A nanobody against Asgard elongation factor 1-beta

The target was elongation factor 1-beta from the Asgard group, possibly a single domain of it: MGDKRLMAIMKVLPEGTEVDLDKLQENIIKSLPDKFEVIKETFKREYVAFGLEALQFRVFCPDYEGITDELEDLLNKIPNVQRSEMLMMSVTKL

The starting binder was a nanobody (VHH) of 114 residues: QVQLQESGGGLVQAGGSLRLSCAASGSSESIDSMGWYRQAPGKQREFVAISIDDKPYYAGSVKGRFTISRDNAKNTVYLQMNSLEPEDTAVYYCNVFLEDVFYWGQGTQVTVSA

The predicted pose of the binder on its target:
Amino acid sequence: MGDKRLMAIMKVLPEGTEVDLDKLQENIIKSLPDKFEVIKETFKREYVAFGLEALQFRVFCPDYEGITDELEDLLNKIPNVQRSEMLMMSVTKL
Amino acid sequence: QVQLQESGGGLVQAGGSLRLSCAASGSSESIDSMGWYRQAPGKQREFVAISIDDKPYYAGSVKGRFTISRDNAKNTVYLQMNSLEPEDTAVYYCNVFLEDVFYWGQGTQVTVSA
């Protein structure tokens, strides 16, 4: 890893408007393996449509092939997640 | 300051291919990462692919169909887009990270017709 880490901005769309986004945020934090460092203070809600909101957040990721697939798969398996999307993947300096 | 020159967008039928290019100029330093993002009408910009230290990373929706590559001598990144689908219709943006600064291109329109 040297002086740099990979950082992703993820968007998580809940299954419906009835999903408690505070609980979903907690589930995301506890469900991801320790190698993913979720930055809690970066969680925000984004209006999508028809009263539905998505969660966005930043997470530091290990640098290896397949990491983006793994992260998306892990998020998609969390209860009440319709889908996840990666909005950005970048390098950041420590 | 880095300047980005994008090219290769256009109109193509479903199943077709396009190759996008983005040349970075204005810096003699090696570029940490070069990549592609896209924004469809009414949607947020989303990640497509990135080359970091010549390792490629892909969004799940394009894996197996799109290939990112770079020519470090020309500071140019390419996106080969195969098996295009109407859902790939978007403005595609080049992104470069250099010396802790992100640079964005102006975007190139890709339209995939049924």

The site combined a strand surface, including the target's Lys4, Leu6, Lys11 and Glu85 to Val91, with a loop from Asp63 to Glu65 and helical residues between Ile67 and Glu72. It offered exposed hydrophobic side chains, charges of both signs and backbone groups able to hydrogen-bond.

Nothing was measured: every structure and binding outcome here is a computational prediction. Residues are numbered sequentially along each chain, with no antibody numbering scheme. Each candidate was made from the best design so far, the baseline, and compared with it. The first baseline was the starting nanobody, which could not be placed reliably on the target.

1. The D32S variant, changed in CDR1, was examined for binding, and the predicted result was parity with the baseline. The swap replaced a carboxylate with a small neutral hydroxyl. The binder's position was uncertain with either residue, so no contacts could be assigned, and Asp32 stayed.

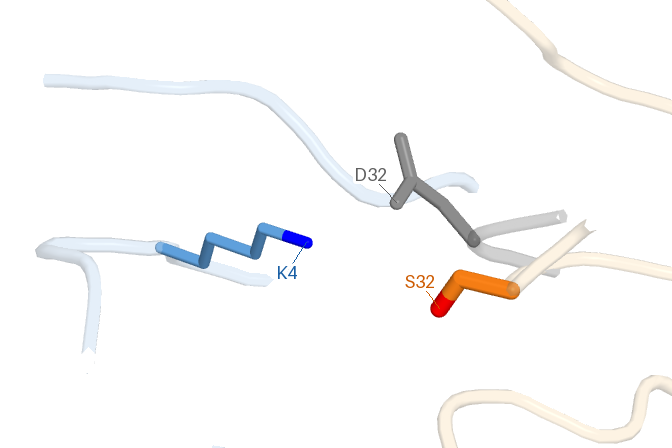
D32S is shown near the target's Lys4, with the old side chain gray, the new one orange and target residues blue, as in the other close-ups. Only one of the repeated predictions is pictured each time, with dashes for its possible hydrogen bonds; the text follows the consensus of the predictions, so the two can differ.

2. With L98I in CDR3, the binder was predicted to bind much as before. Isoleucine keeps leucine's size and hydrophobicity but moves the branch closer to the backbone. The docking remained unresolved, and the swap was dropped.

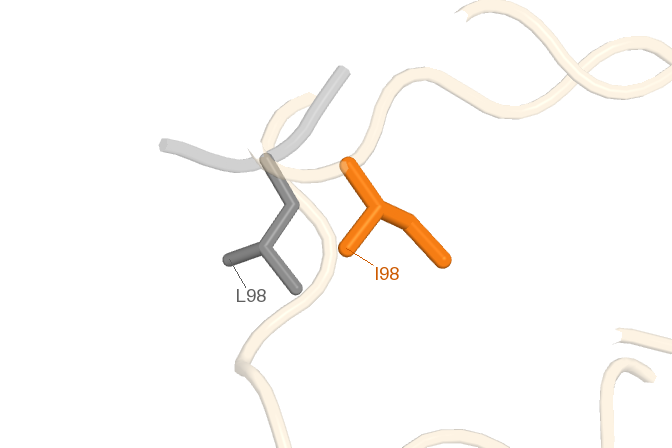
L98I is shown, with no target residue near enough to draw.

3. For the pair I50F in CDR2 and F97I in CDR3, the prediction was worse binding. One swap added an aromatic ring and the other removed one. With no dependable placement before or after, contacts could not explain the loss or assign it to either, and both were discarded.

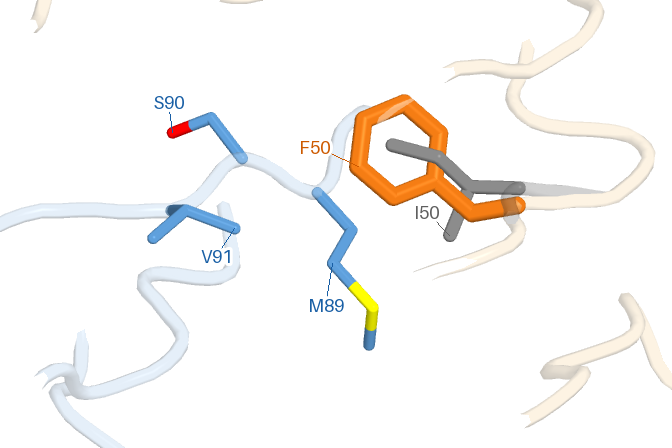
I50F is shown with the target's Met89, Ser90 and Val91.

4. The F102Q variant, changed in CDR3, was modelled as neither stronger nor weaker than the baseline. Phe102 had no assignable partner, whereas the polar Gln102 lay against the target's Met88. That contact brought no clear advantage, so the starting sequence remained the baseline.

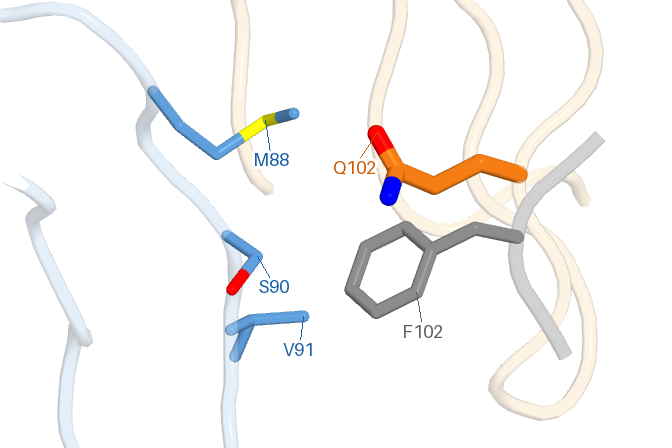
F102Q is shown with the target's Met88, Ser90 and Val91.

5. Carrying K55D in CDR2 and F102R in CDR3, the binder formed a weaker predicted interaction than the baseline. The first swap reversed a charge, and the second put a positive charge in place of a ring. The complex was too uncertain to offer a structural explanation, and neither swap was kept.

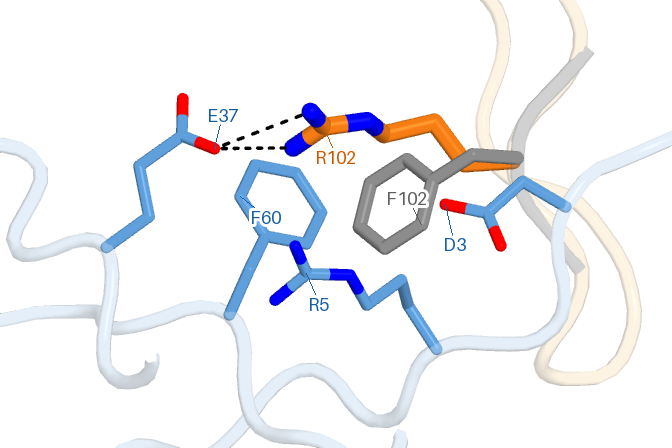
F102R is shown with the target's Asp3, Arg5, Glu37 and Phe60, the old binder overlaid on the new pose.

6. A59G, in CDR2, seemed not to matter for predicted binding. Removing the methyl group allows a backbone more freedom, but the binder still had no well-defined position on the target. Ala59 was retained.

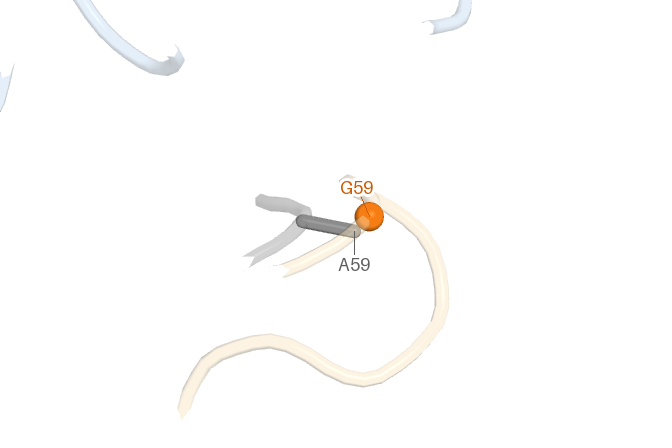
A59G is shown, with no target residue within drawing range.

7. Binding was examined for E99D, in CDR3, and the computed result was a tie with the baseline. The swap kept the negative charge on a side chain shorter by a methylene. Neither acid could be paired with a target residue with any certainty, and the baseline was unchanged.

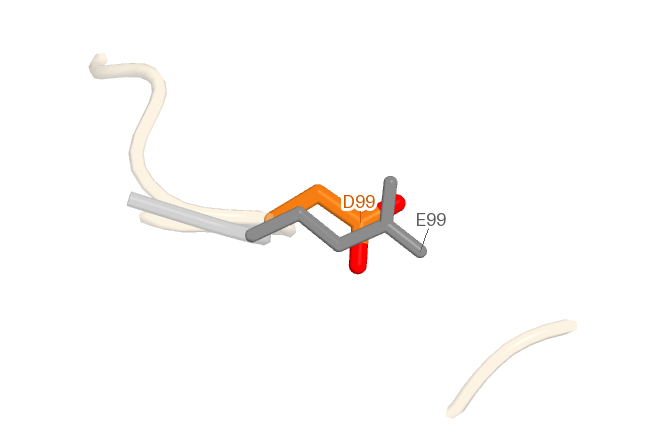
E99D is shown, with no target residue close enough to include.

8. With S28I in CDR1 and L98I in CDR3, the binder was expected to hold the target about as well as before. Adding a hydrophobic side chain at position 28 left the docking as unsettled as it had been with L98I alone. Both swaps were set aside.

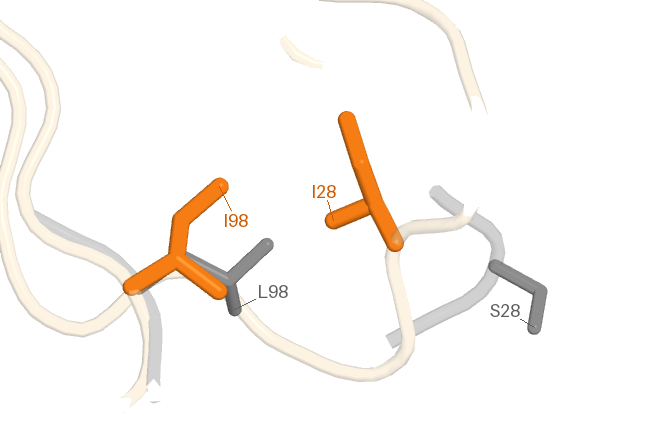
S28I and L98I are shown with the old binder overlaid on the new pose and no target residue near enough to draw.

9. For P56S in CDR2 together with F102Q in CDR3, the prediction was better binding. Where the old residues had no reliable partners, Ser56 now brushed the target's Glu65 and Gln102 grazed its Met88. Such light contacts hardly explained the gain. Since F102Q alone had been neutral, P56S probably contributed, alone or in concert with it, perhaps because replacing proline frees the backbone and restores an amide hydrogen. This candidate became the baseline.

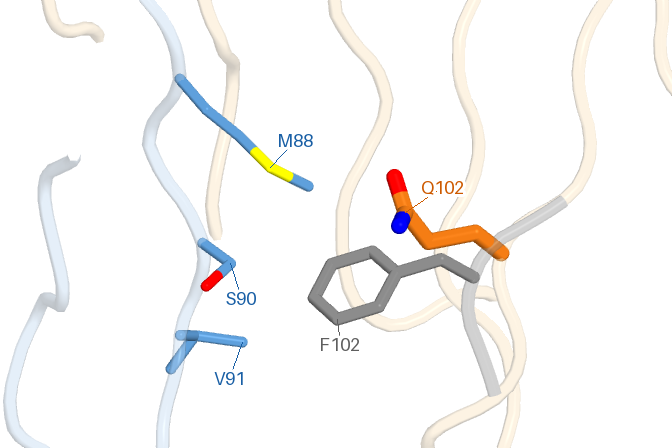
F102Q is shown with the target's Met88, Ser90 and Val91.

10. The variant combining I50F and F97Y was modelled as a weaker binder than the new baseline. Ile50 had rested against the target's Met89, and the larger Phe50 reached Val91 as well. Tyr97 lay against the target's Ser90 just as Phe97 had, with no hydrogen bond to the target from its hydroxyl. The contacts therefore did not explain the loss. I50F had now appeared in two losing pairs, which cast suspicion on it without isolating it, and neither swap was kept.

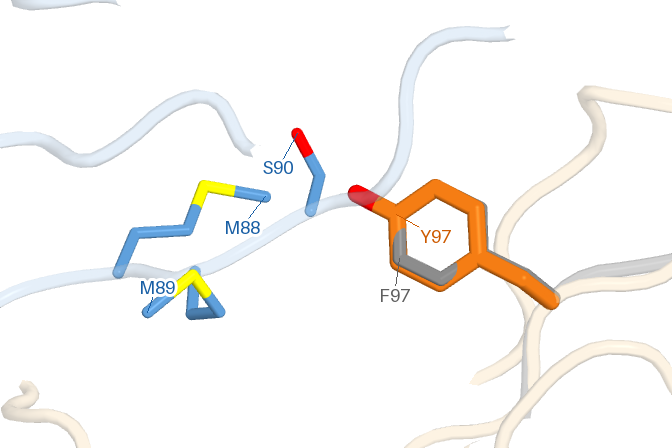
F97Y is shown with the target's Met88, Met89 and Ser90.

11. Carrying F97Q, the binder formed a far stronger predicted interaction than the baseline. Phe97 had simply leaned on the target's Ser90, whereas Gln97 lay against Val91 and hydrogen-bonded to its backbone. In CDR2, Ile52 also gained contact with the target's Leu6, and Lys55 with its Tyr64. A flexible amide can probably satisfy this strand's backbone in a way that phenylalanine and isoleucine cannot and tyrosine did not, and that anchor may have helped seat the rest of the binder. The swap was carried forward.

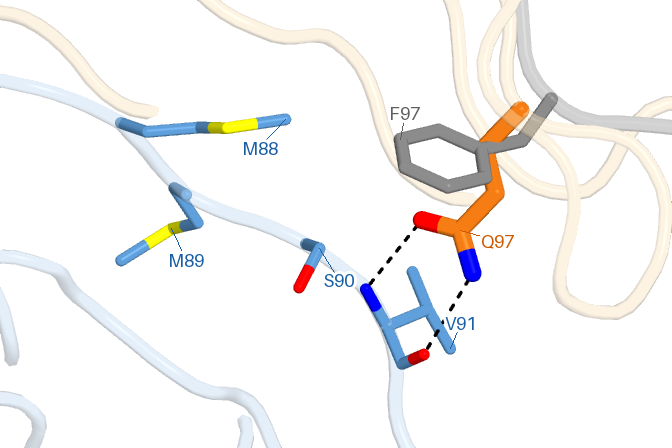
F97Q is shown with the target's Met88, Met89, Ser90 and Val91.

12. D53I with Y57R, both in CDR2, seemed to hurt predicted binding severely. Asp53 had formed a salt bridge with the target's Lys4, despite sitting near the like-charged Asp63, while Ile53 made no lasting contact. Tyr57 had nestled among the target's Leu6, Tyr64, Ile67, Thr68 and Met89 and hydrogen-bonded to Asp63. Arg57 kept Leu6 and Met89 and formed a salt bridge with Asp63, but gave up the rest. The binder's Asp32 picked up Lys4, yet Lys55 came away from the target's Tyr64 and Glu65, and Ser56 lost its backbone hydrogen bond to Glu65. The CDR2 contact apparently loosened as a whole, though neither swap could be blamed alone, and both were rejected.

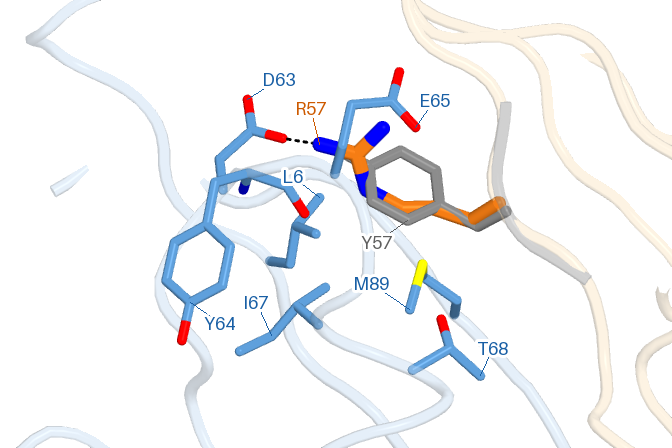
Y57R is shown with the target's Leu6, Asp63, Tyr64, Glu65, Ile67, Thr68 and Met89.

13. When K55Y was examined, the predicted result was a large loss relative to the baseline. Lys55 had formed a salt bridge with the target's Asp63 while lying along Tyr64 and Glu65. Tyr55 kept only the Glu65 contact, and the neighboring Ser56 again lost its backbone hydrogen bond. This acidic loop appeared to suit a long, flexible, positive side chain much better than a neutral ring, so Lys55 stayed.

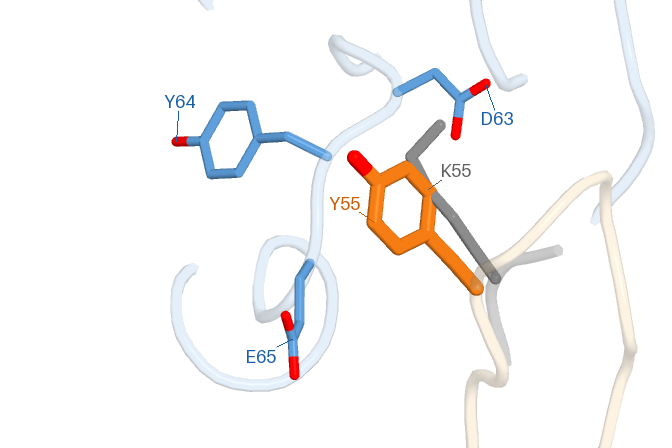
K55Y is shown with the target's Asp63, Tyr64 and Glu65.

14. With D32E, the binder was predicted to bind about as before. Asp32 only skimmed the target's Val91 and Lys93, and the longer Glu32 only skimmed Val91. Together with the neutral D32S result, this suggested a peripheral position with little at stake, and the swap was not adopted.

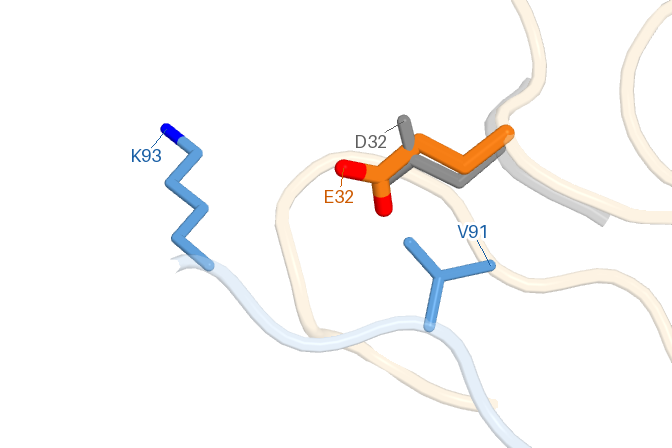
D32E is shown with the target's Val91 and Lys93.

15. For D53N, the prediction was worse binding. Asparagine has nearly the shape of aspartate without the charge, and Asn53 lost the salt bridge to the target's Lys4 and found no stable partner. The binder's Ile52 also slipped off the target's Leu6. Asp32 again took up Lys4 without making good the loss. The charge at position 53 thus seemed worth more than any repulsion from the target's Asp63, consistent with the earlier pair containing D53I. Asp53 was retained.

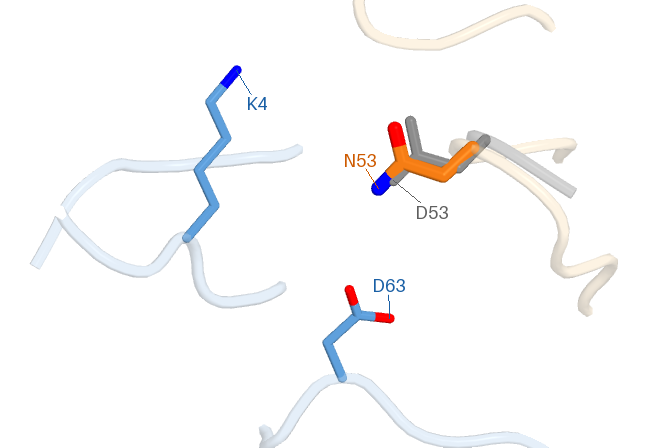
D53N is shown with the target's Lys4 and Asp63.

16. The S56A variant was modelled as neither stronger nor weaker than the baseline. Ala56 made the same backbone hydrogen bond to the target's Glu65 as Ser56, so the hydroxyl appeared dispensable. This fitted the idea that P56S had mattered by removing proline. Ser56 stayed in the baseline.

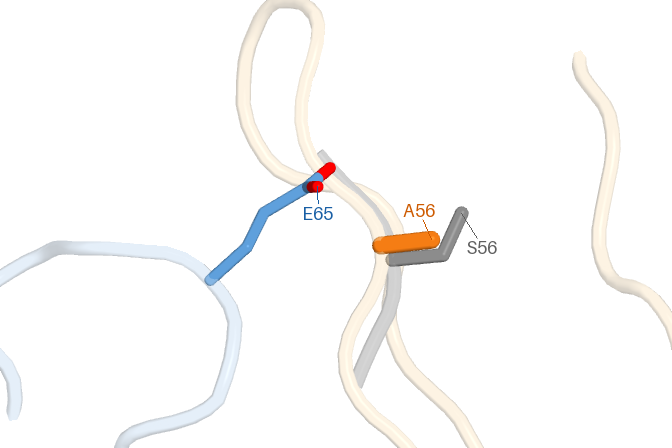
S56A is shown with the target's Glu65.

17. Carrying S33D in CDR1 and D54E in CDR2, the binder formed a weaker predicted interaction. Ser33 had just reached the target's Val91, and Asp33 lightly met both Ser90 and Val91. Asp54 had grazed the target's Glu65, while Glu54 held no steady contact. Elsewhere, the binder's Ile52, Lys55 and Gln97 lost their packing against Leu6, Tyr64 and Val91, respectively. An unpaired charge beside the hydrophobic Val91 may have disturbed the fit, but the swaps were not separated, and both were dropped.

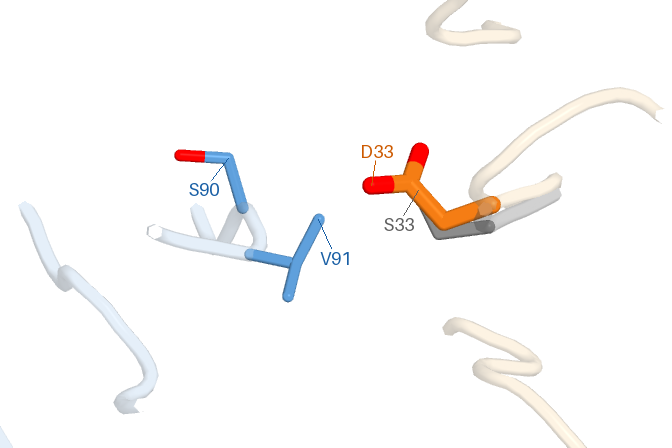
S33D is shown with the target's Ser90 and Val91.

18. I52E with Y57H, both in CDR2, seemed to help predicted binding. Ile52 had lain against the target's Leu6 and Val91. Glu52 gave up Leu6, kept Val91 and joined Asp53 in pairing with Lys4, although it came close to the like-charged Asp63. The smaller His57 preserved tyrosine's contacts with the target's Leu6 and Met89 and its hydrogen bond to Asp63, while releasing Tyr64, Ile67 and Thr68. Lys55 also settled against Asp63. The added salt bridge was a plausible source of the gain, but neither swap was tested alone. Both were carried forward.

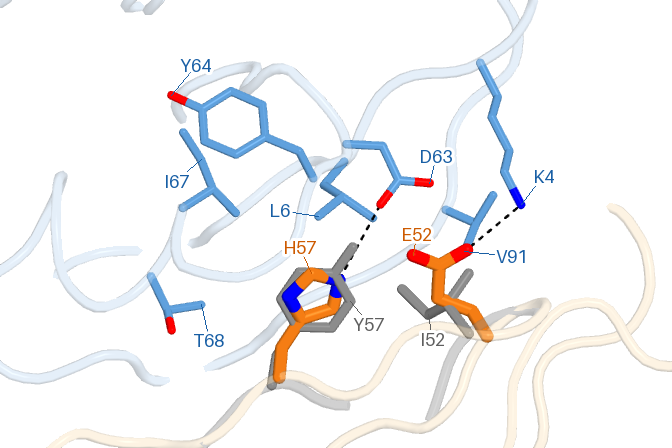
Y57H and I52E are shown with the target's Lys4, Leu6, Asp63, Tyr64, Ile67, Thr68 and Val91.

Candidate 18 was the best design overall, carrying I52E, P56S, Y57H, F97Q and F102Q. It was predicted to bind far better than the starting nanobody, with a confidently modelled interface: QVQLQESGGGLVQAGGSLRLSCAASGSSESIDSMGWYRQAPGKQREFVAISEDDKSHYAGSVKGRFTISRDNAKNTVYLQMNSLEPEDTAVYYCNVQLEDVQYWGQGTQVTVSA

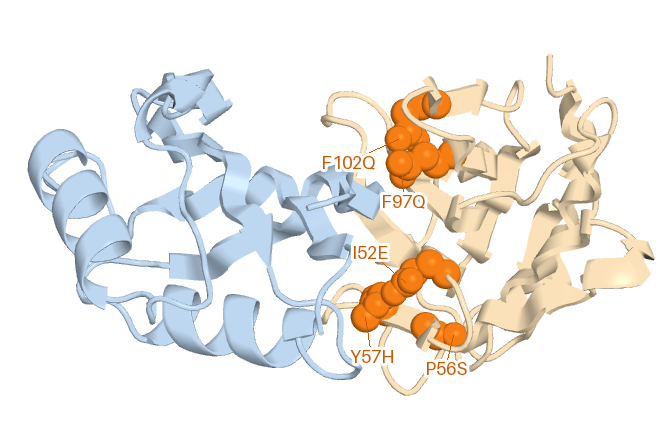
The whole final complex is shown with the target pale blue, the binder pale orange and the side chains that differ from the start as orange spheres.

Unchanged binder residues supplied much of that interface. From the framework, Tyr37 lay against the target's Met88 and hydrogen-bonded to the Met89 backbone. Phe47 made main-chain hydrogen bonds with the target's Met86 and Leu87 and rested against Met86 and Met89, while Gln44 bonded to its Lys11. Along the target's helix, the backbones of Tyr58 and Gly60 bonded to Thr68 and Glu72, and the binder's Lys63 formed a salt bridge with Asp69. These positions were never varied, so their individual worth was unknown.

Against this target, the predictions favor a binder that covers the methionine-rich strand, satisfies its backbone and matches the charges beside it. The clearest preferences were glutamine at binder position 97 for the target's Val91 backbone, an acid at 53 for Lys4, and lysine at 55 for the Asp63 loop. Position 56 did equally well with serine or alanine, its bond to Glu65 coming from the backbone. Glutamate at 52 and histidine at 57 were favored as a pair, adding charge near Lys4 while keeping a ring against Leu6 and Met89. Ile50 over Met89 and Gln102 over Met88 completed the favored set, on thinner evidence. The predictions argue against neutralizing position 53 or putting an aromatic ring at 55 or 97, and more tentatively against proline at 56, phenylalanine at 50, and the combinations D53I with Y57R and S33D with D54E.